The binder covers a proline-rich loop of an acyl carrier protein from unclassified Gammaproteobacteria, along with a nearby, partly helical stretch. This surface mixes nonpolar rings and exposed backbone with serines and charged side chains.

Target sequence: MNELTTDGLSDRTTRERLIDLIRQILGPPAASRPLPIDARLSELGMSSIKMVNLMLAIEVEFDLTIPQAEITPDNFRSIASVELLVRRLGASNGGG

Starting antibody Fv: VH: EVQLVQSGAEVKKPGESLKISCKGSGYIFKDFYIGWVRQMPGKGLEWMGLISPADSKTEYSPSFQGQVTISADKSITTAYLQWSSLKASDTAMYYCAREGLLSYSLLDSWGQGTLVTVSS VL: DIVMTQTPLSSPVTLGQPASISCRSSQSLVYSEGDTFLSWLQQRPGQPPRLLIYEASNRASGVPDRFSGSGAGTDFTLKISRVEAEDVGVYYCMQSYQSPLTFGGGTKVEIK

All structures here come from models, and all effects on binding are predicted from those structures, not measured. Residues are numbered sequentially along each chain, without an antibody numbering scheme. Each mutant is built on the template, meaning the best design so far.

## Mutant 1

Heavy-chain E59N+S103F is combined with light-chain S99E. In the binder, E59 hydrogen-bonds to target S32 and lies against target R33, S103 has no steady partner, and S99 grazes target S32.

According to the prediction, these changes make the binder far worse at holding the target. Light-chain E99 gains a salt bridge to target R33, heavy-chain F103 meets target P29 and A30, and heavy-chain N59 bonds to the backbone of target S32. However, the light chain loses hydrogen bonds to target I25 and K50, suggesting that local gains disturb the fit elsewhere.

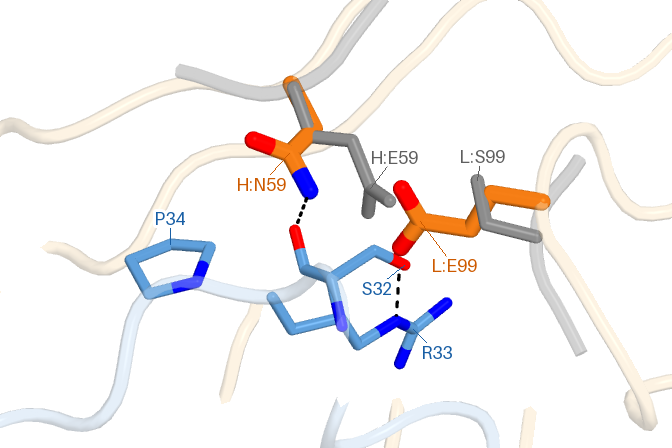
Heavy-chain E59N and light-chain S99E beside target S32, R33 and P34, with old side chains gray, new ones orange and target residues blue. Here and below, any dashes link polar atoms that lie close in one sampled model; the text follows the consensus of the predictions, so the two can differ.

## Mutant 2

Heavy-chain L106R joins light-chain E33D+L101Y. Both leucines only brush target R33, while light-chain E33 hydrogen-bonds to target S47.

Applied to the template, this set is predicted to strongly disfavor binding, and no reliable complex emerges. An arginine placed near target R33 may be repelled, but the changes cannot be judged separately.

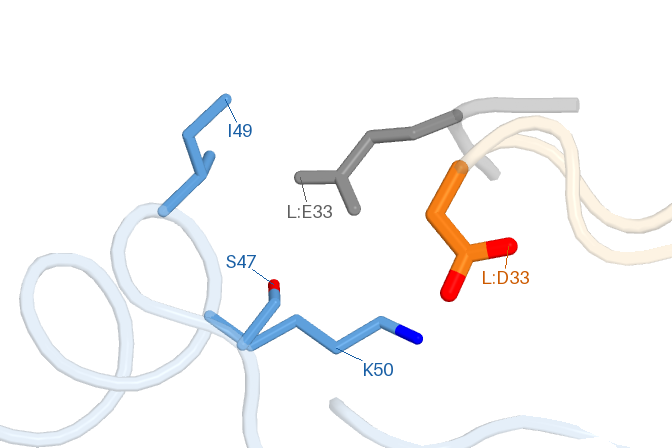
Light-chain E33D, laid onto the template's pose, near target S47, I49 and K50.

## Mutant 3

Heavy-chain Y33F accompanies light-chain Y31W+S99K. Heavy-chain Y33, in CDR-H1, rests on target R33 and P34 and hydrogen-bonds to the P34 backbone. Light-chain Y31 bonds to the backbone of target I25 and covers L26 through P28, while light-chain S99 skims target S32.

In terms of predicted binding, this is a large step backward, with no dependable pose. The missing tyrosine hydroxyls, the bulkier tryptophan or the added positive charge could each contribute.

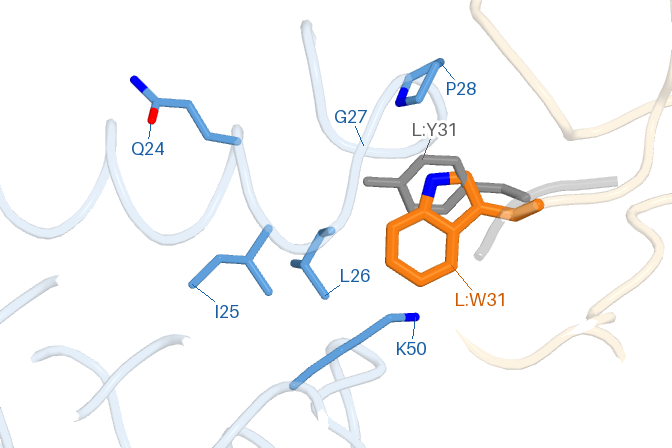
Light-chain Y31W, laid onto the template's pose, beside target Q24 through P28 and K50.

## Mutant 4

Light-chain D35S+Y97D replaces a CDR-L1 aspartate that just reaches target K50 and a CDR-L3 tyrosine that sits against target P28.

The pair is computed to reduce affinity sharply, and the model cannot place the binder with confidence. Aromatic rings pack well on proline, so a small charged aspartate is plausibly a poor substitute.

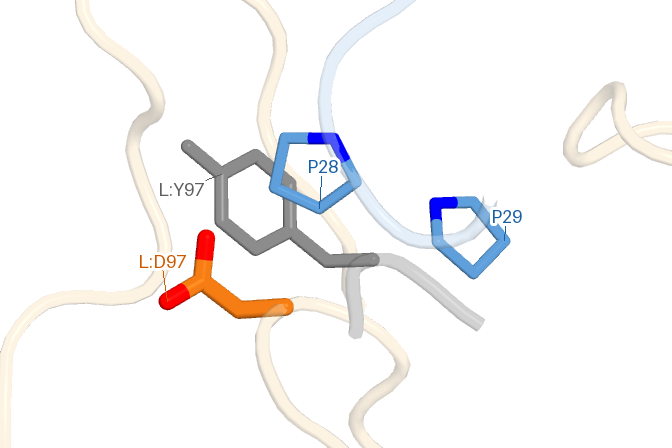
Light-chain Y97D with target P28 and P29.

## Mutant 5

Light-chain Y31D+E33D puts two aspartates in CDR-L1. The tyrosine lies along target L26 through P28 and bonds to the I25 backbone, and the glutamate hydrogen-bonds to target S47.

The binder bearing these changes is predicted to engage the target more tightly, and it becomes the template. Both aspartates form salt bridges with target K50, and light-chain D33 keeps the bond to target S47. Light-chain S32 gives up its bond to that lysine, while light-chain Y97 gains contact with target P29. Pairing the lysine's charge apparently outweighs the lost tyrosine contacts.

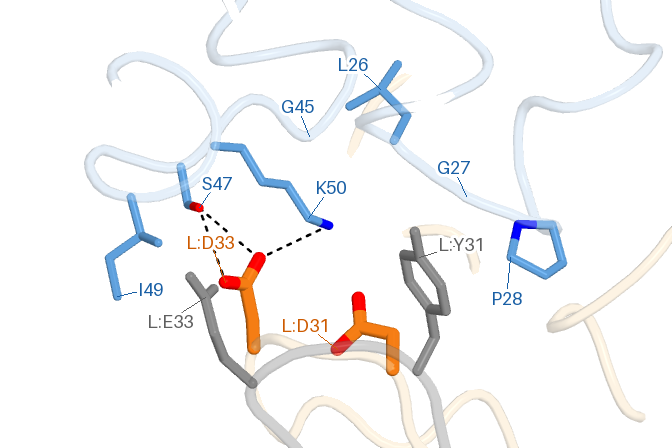
Light-chain Y31D+E33D with target residues including P28, S47 and K50.

## Mutant 6

Light-chain D31Y+D33E+Q98E restores the original CDR-L1 and adds an acid to CDR-L3. The outgoing aspartates pair with target K50, and the glutamine lightly touches target P28.

The prediction is that this binder holds the target less well. Light-chain Y31 returns to target L26 through P28, but light-chain E33 only grazes target I49 and light-chain E98 finds no steady partner. Losing the salt bridges is the likely cost.

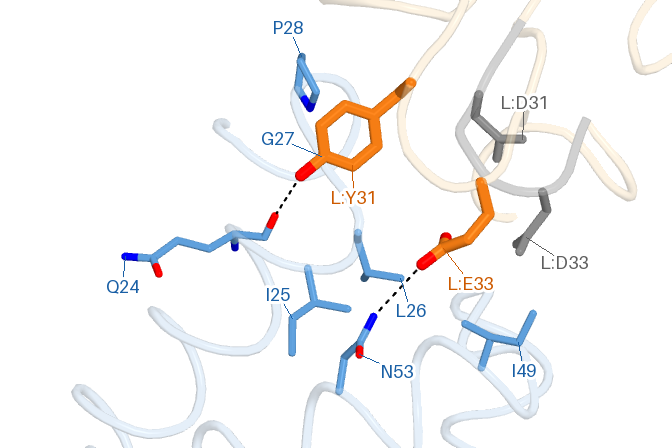
Light-chain D31Y+D33E with target Q24 through P28, I49 and N53.

## Mutant 7

Heavy-chain L102K+L106Q, in CDR-H3, comes with light-chain Q98R. In the template, heavy-chain L102 lies against target E43, and their backbones share a hydrogen bond. Heavy-chain L106 has no steady contact, and light-chain Q98 brushes target P28.

Applied to the template, the combination favors binding in the model, and all three changes are carried forward. Heavy-chain K102 keeps the backbone bond and extends to target G45, light-chain R98 settles against target P28, and heavy-chain Q106 just reaches target R33. Neither new positive charge forms a salt bridge with the target, so broader packing may explain the gain, though no single change can be credited.

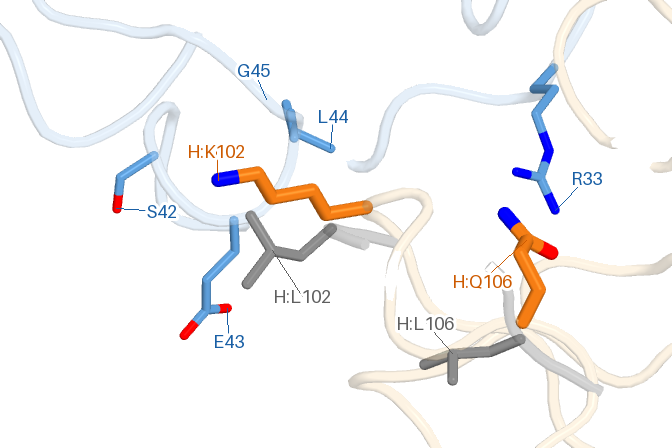
Heavy-chain L102K+L106Q with target R33 and S42 through G45.

## Mutant 8

Light-chain D31I+D33K replaces both salt-bridge partners of target K50, the second of which also bonds to target S47.

For predicted binding, this is a major setback, and no credible pose is found. Isoleucine cannot balance the target's positive charge and lysine probably repels it, which fits a preference for acids here.

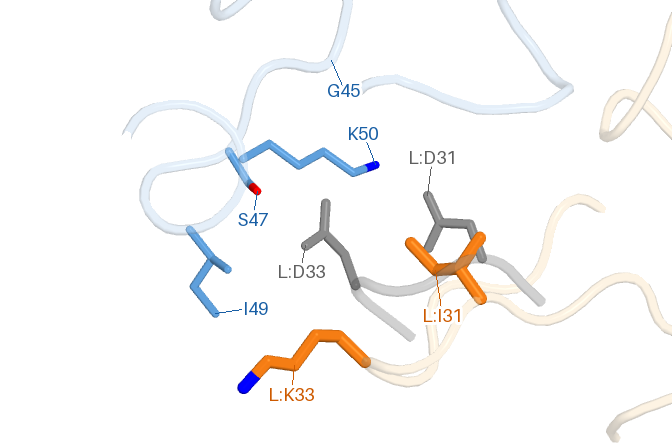
Light-chain D31I+D33K, laid onto the template's pose, near target G45, S47, I49 and K50.

## Mutant 9

Heavy-chain K102R is paired with light-chain S96W. The lysine contacts target E43 and G45, bonding backbone to backbone with E43, while the serine scarcely meets target P29.

In the modelled complex, this mutant loses a great deal of affinity. Heavy-chain R102 forms a salt bridge with target E43, and light-chain W96 leans on target P29. Yet the backbone bond and the target G45 contact disappear, and heavy-chain L101 leaves target P36. The larger side chains may push CDR-H3 out of position.

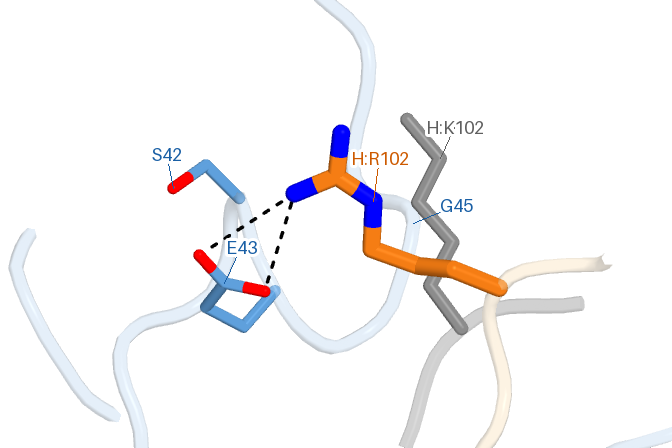
Heavy-chain K102R with target S42, E43 and G45.

## Mutant 10

Heavy-chain Y33S and light-chain Y97F alter two tyrosines. The first covers target R33 and P34 and bonds to the P34 backbone, and the second spans target P28 and P29.

This binder is expected to engage the target far less tightly than the template, and its placement is uncertain. Serine removes a whole ring and phenylalanine only a hydroxyl, making the heavy-chain change the likelier cause, though neither is isolated.

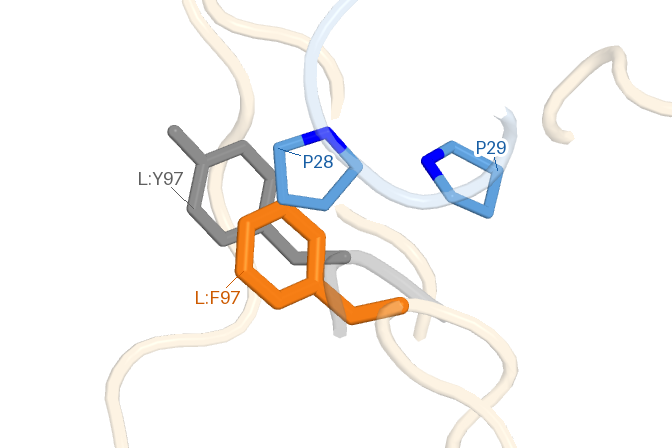
Light-chain Y97F with target P28 and P29.

## Mutant 11

Heavy-chain Y33W+D55I enlarges the ring on target R33 and P34 and replaces a CDR-H2 aspartate at the edge of target P34 through P36.

According to the prediction, the binder becomes worse at holding the target. The tryptophan retains a bond to the target P34 backbone and also reaches L35, P36 and L44, while the isoleucine contacts target P34 and P36. Meanwhile, heavy-chain A54 and L101 lose target P36, and heavy-chain K102 loses its backbone bond. The new residues seem to gain their contacts by displacing neighbors.

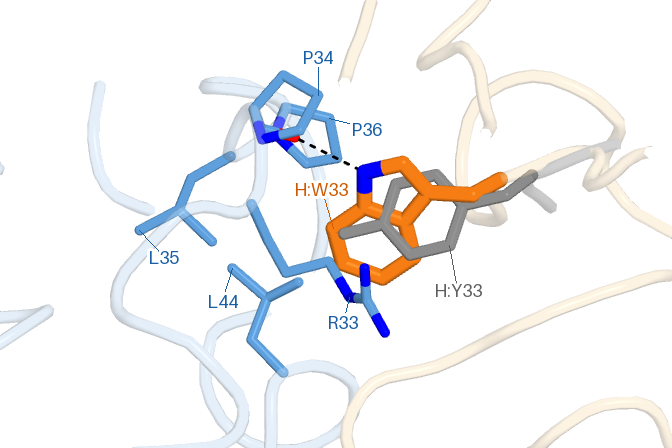
Heavy-chain Y33W with target R33 through P36 and L44.

## Mutant 12

Heavy-chain Y33D+T58N exchanges the tyrosine on target R33 and P34 for an acid and alters a threonine that grazes target P34.

On this template, the pair is computed to disfavor binding heavily, leaving no trustworthy pose. Aspartate could in principle attract target R33, but it probably cannot replace the ring's reach and packing surface.

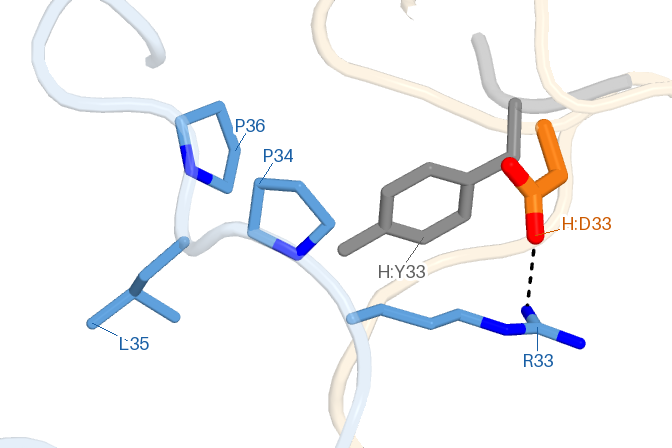
Heavy-chain Y33D with target R33 through P36.

## Mutant 13

Heavy-chain E59Y is combined with light-chain Y97D+R98L. The glutamate bonds to target S32 and touches R33, the tyrosine covers target P28 and P29, and the arginine adjoins target P28.

In modelled binding, this falls far behind the template. There is no reliable structure to inspect, but the changes plausibly weaken two neighboring holds on the target loop at once.

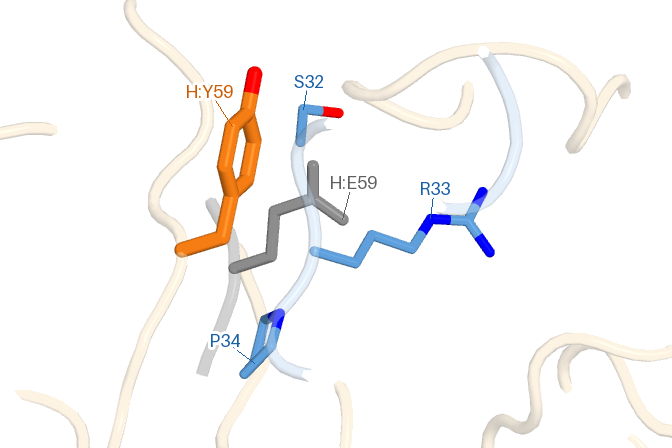
Heavy-chain E59Y with target S32, R33 and P34.

## Mutant 14

Heavy-chain S52R+E99L accompanies light-chain R98Q. The serine sits against target P34, the glutamate forms a salt bridge with target R33, and the light-chain arginine rests on target P28.

The predicted effect is a steep drop in affinity, with no well-defined complex. Leucine cannot maintain the salt bridge, and arginine may be too large for the space beside target P34.

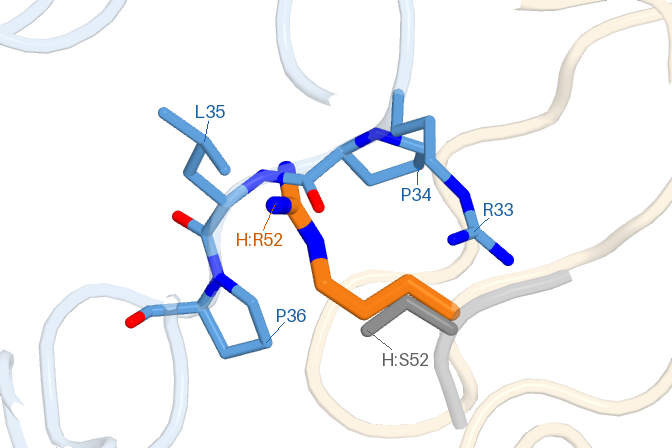
Heavy-chain S52R, laid onto the template's pose, near target R33 through P36.

## Mutant 15

Heavy-chain Y33Q+T58V+G100S replaces the tyrosine on target R33 and P34, along with a threonine and a glycine that marginally contact target P34 and R33, respectively.

The resulting binder is predicted to grip the target much less tightly. Heavy-chain Q33 hydrogen-bonds to target R33 and the P34 backbone, and the backbone of heavy-chain S100 also bonds to target R33. The valine stays peripheral. Extra hydrogen bonds apparently do not make up for lost aromatic packing.

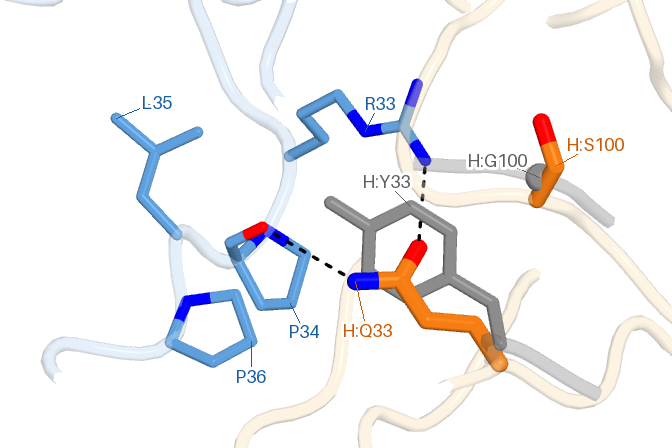
Heavy-chain Y33Q+G100S with target R33 through P36.

## Mutant 16

Heavy-chain Q106D joins light-chain Y97I. The glutamine skims target R33, and the tyrosine lies across target P28 and P29.

By the prediction, these changes leave the binder far worse at holding the target. Heavy-chain D106 has no steady contact, light-chain I97 hardly reaches the prolines, and light-chain D31 loses its salt bridge to target K50. The tyrosine may help seat the light chain, although the added acid could also contribute.

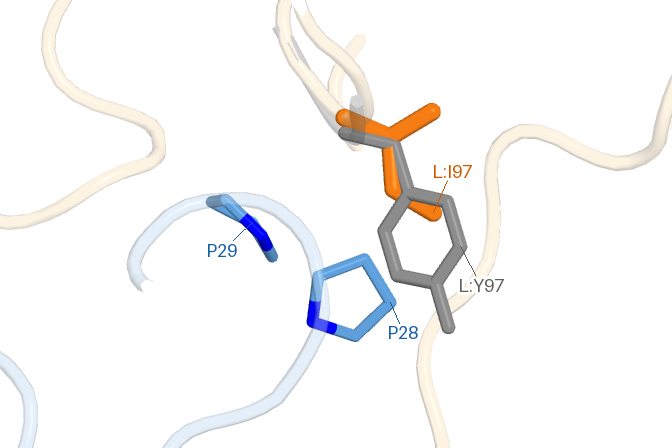
Light-chain Y97I with target P28 and P29.

## The resulting design

The best design is mutant 7, which carries heavy-chain L102K+L106Q and light-chain Y31D+E33D+Q98R. Its predicted binding is far better than that of the starting antibody.

Final sequence: VH: EVQLVQSGAEVKKPGESLKISCKGSGYIFKDFYIGWVRQMPGKGLEWMGLISPADSKTEYSPSFQGQVTISADKSITTAYLQWSSLKASDTAMYYCAREGLKSYSQLDSWGQGTLVTVSS VL: DIVMTQTPLSSPVTLGQPASISCRSSQSLVDSDGDTFLSWLQQRPGQPPRLLIYEASNRASGVPDRFSGSGAGTDFTLKISRVEAEDVGVYYCMQSYRSPLTFGGGTKVEIK

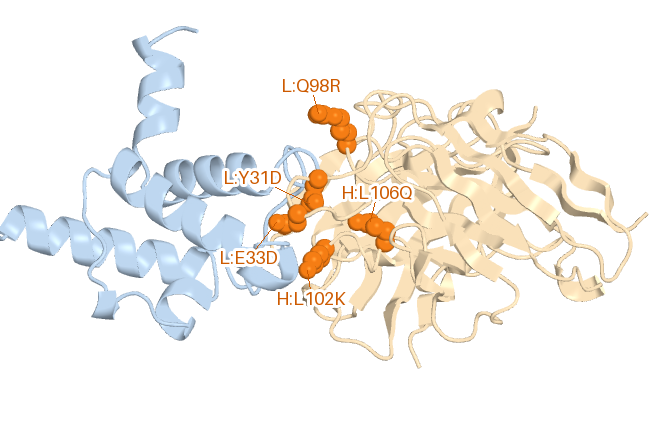
The whole final complex, with the target pale blue, the binder pale orange and side chains that differ from the start as orange spheres.

The predictions favor acidic partners for two of the target's positive charges: aspartates at light-chain 31 and 33 for target K50, and heavy-chain E99 for target R33. They also favor tyrosines on the prolines, with heavy-chain Y33 against target P34 and light-chain Y97 across target P28 and P29. Every mutant replacing either tyrosine fares worse, although each carries other changes too.

Around these anchors, the favored design keeps heavy-chain E59 bonded to target S32, a small heavy-chain S52 beside target P34, and nonpolar heavy-chain L101 on target P36 and L44. Long side chains at heavy-chain 102 and light-chain 98 lie against target E43 and P28, respectively, with the backbone bond to E43 intact.

The predictions argue against placing positive charge beside target K50, trading the tyrosine rings for smaller residues, or adding bulk that dislodges CDR-H3. On this surface, a new salt bridge or hydrogen bond needs to be weighed against the contacts lost around it.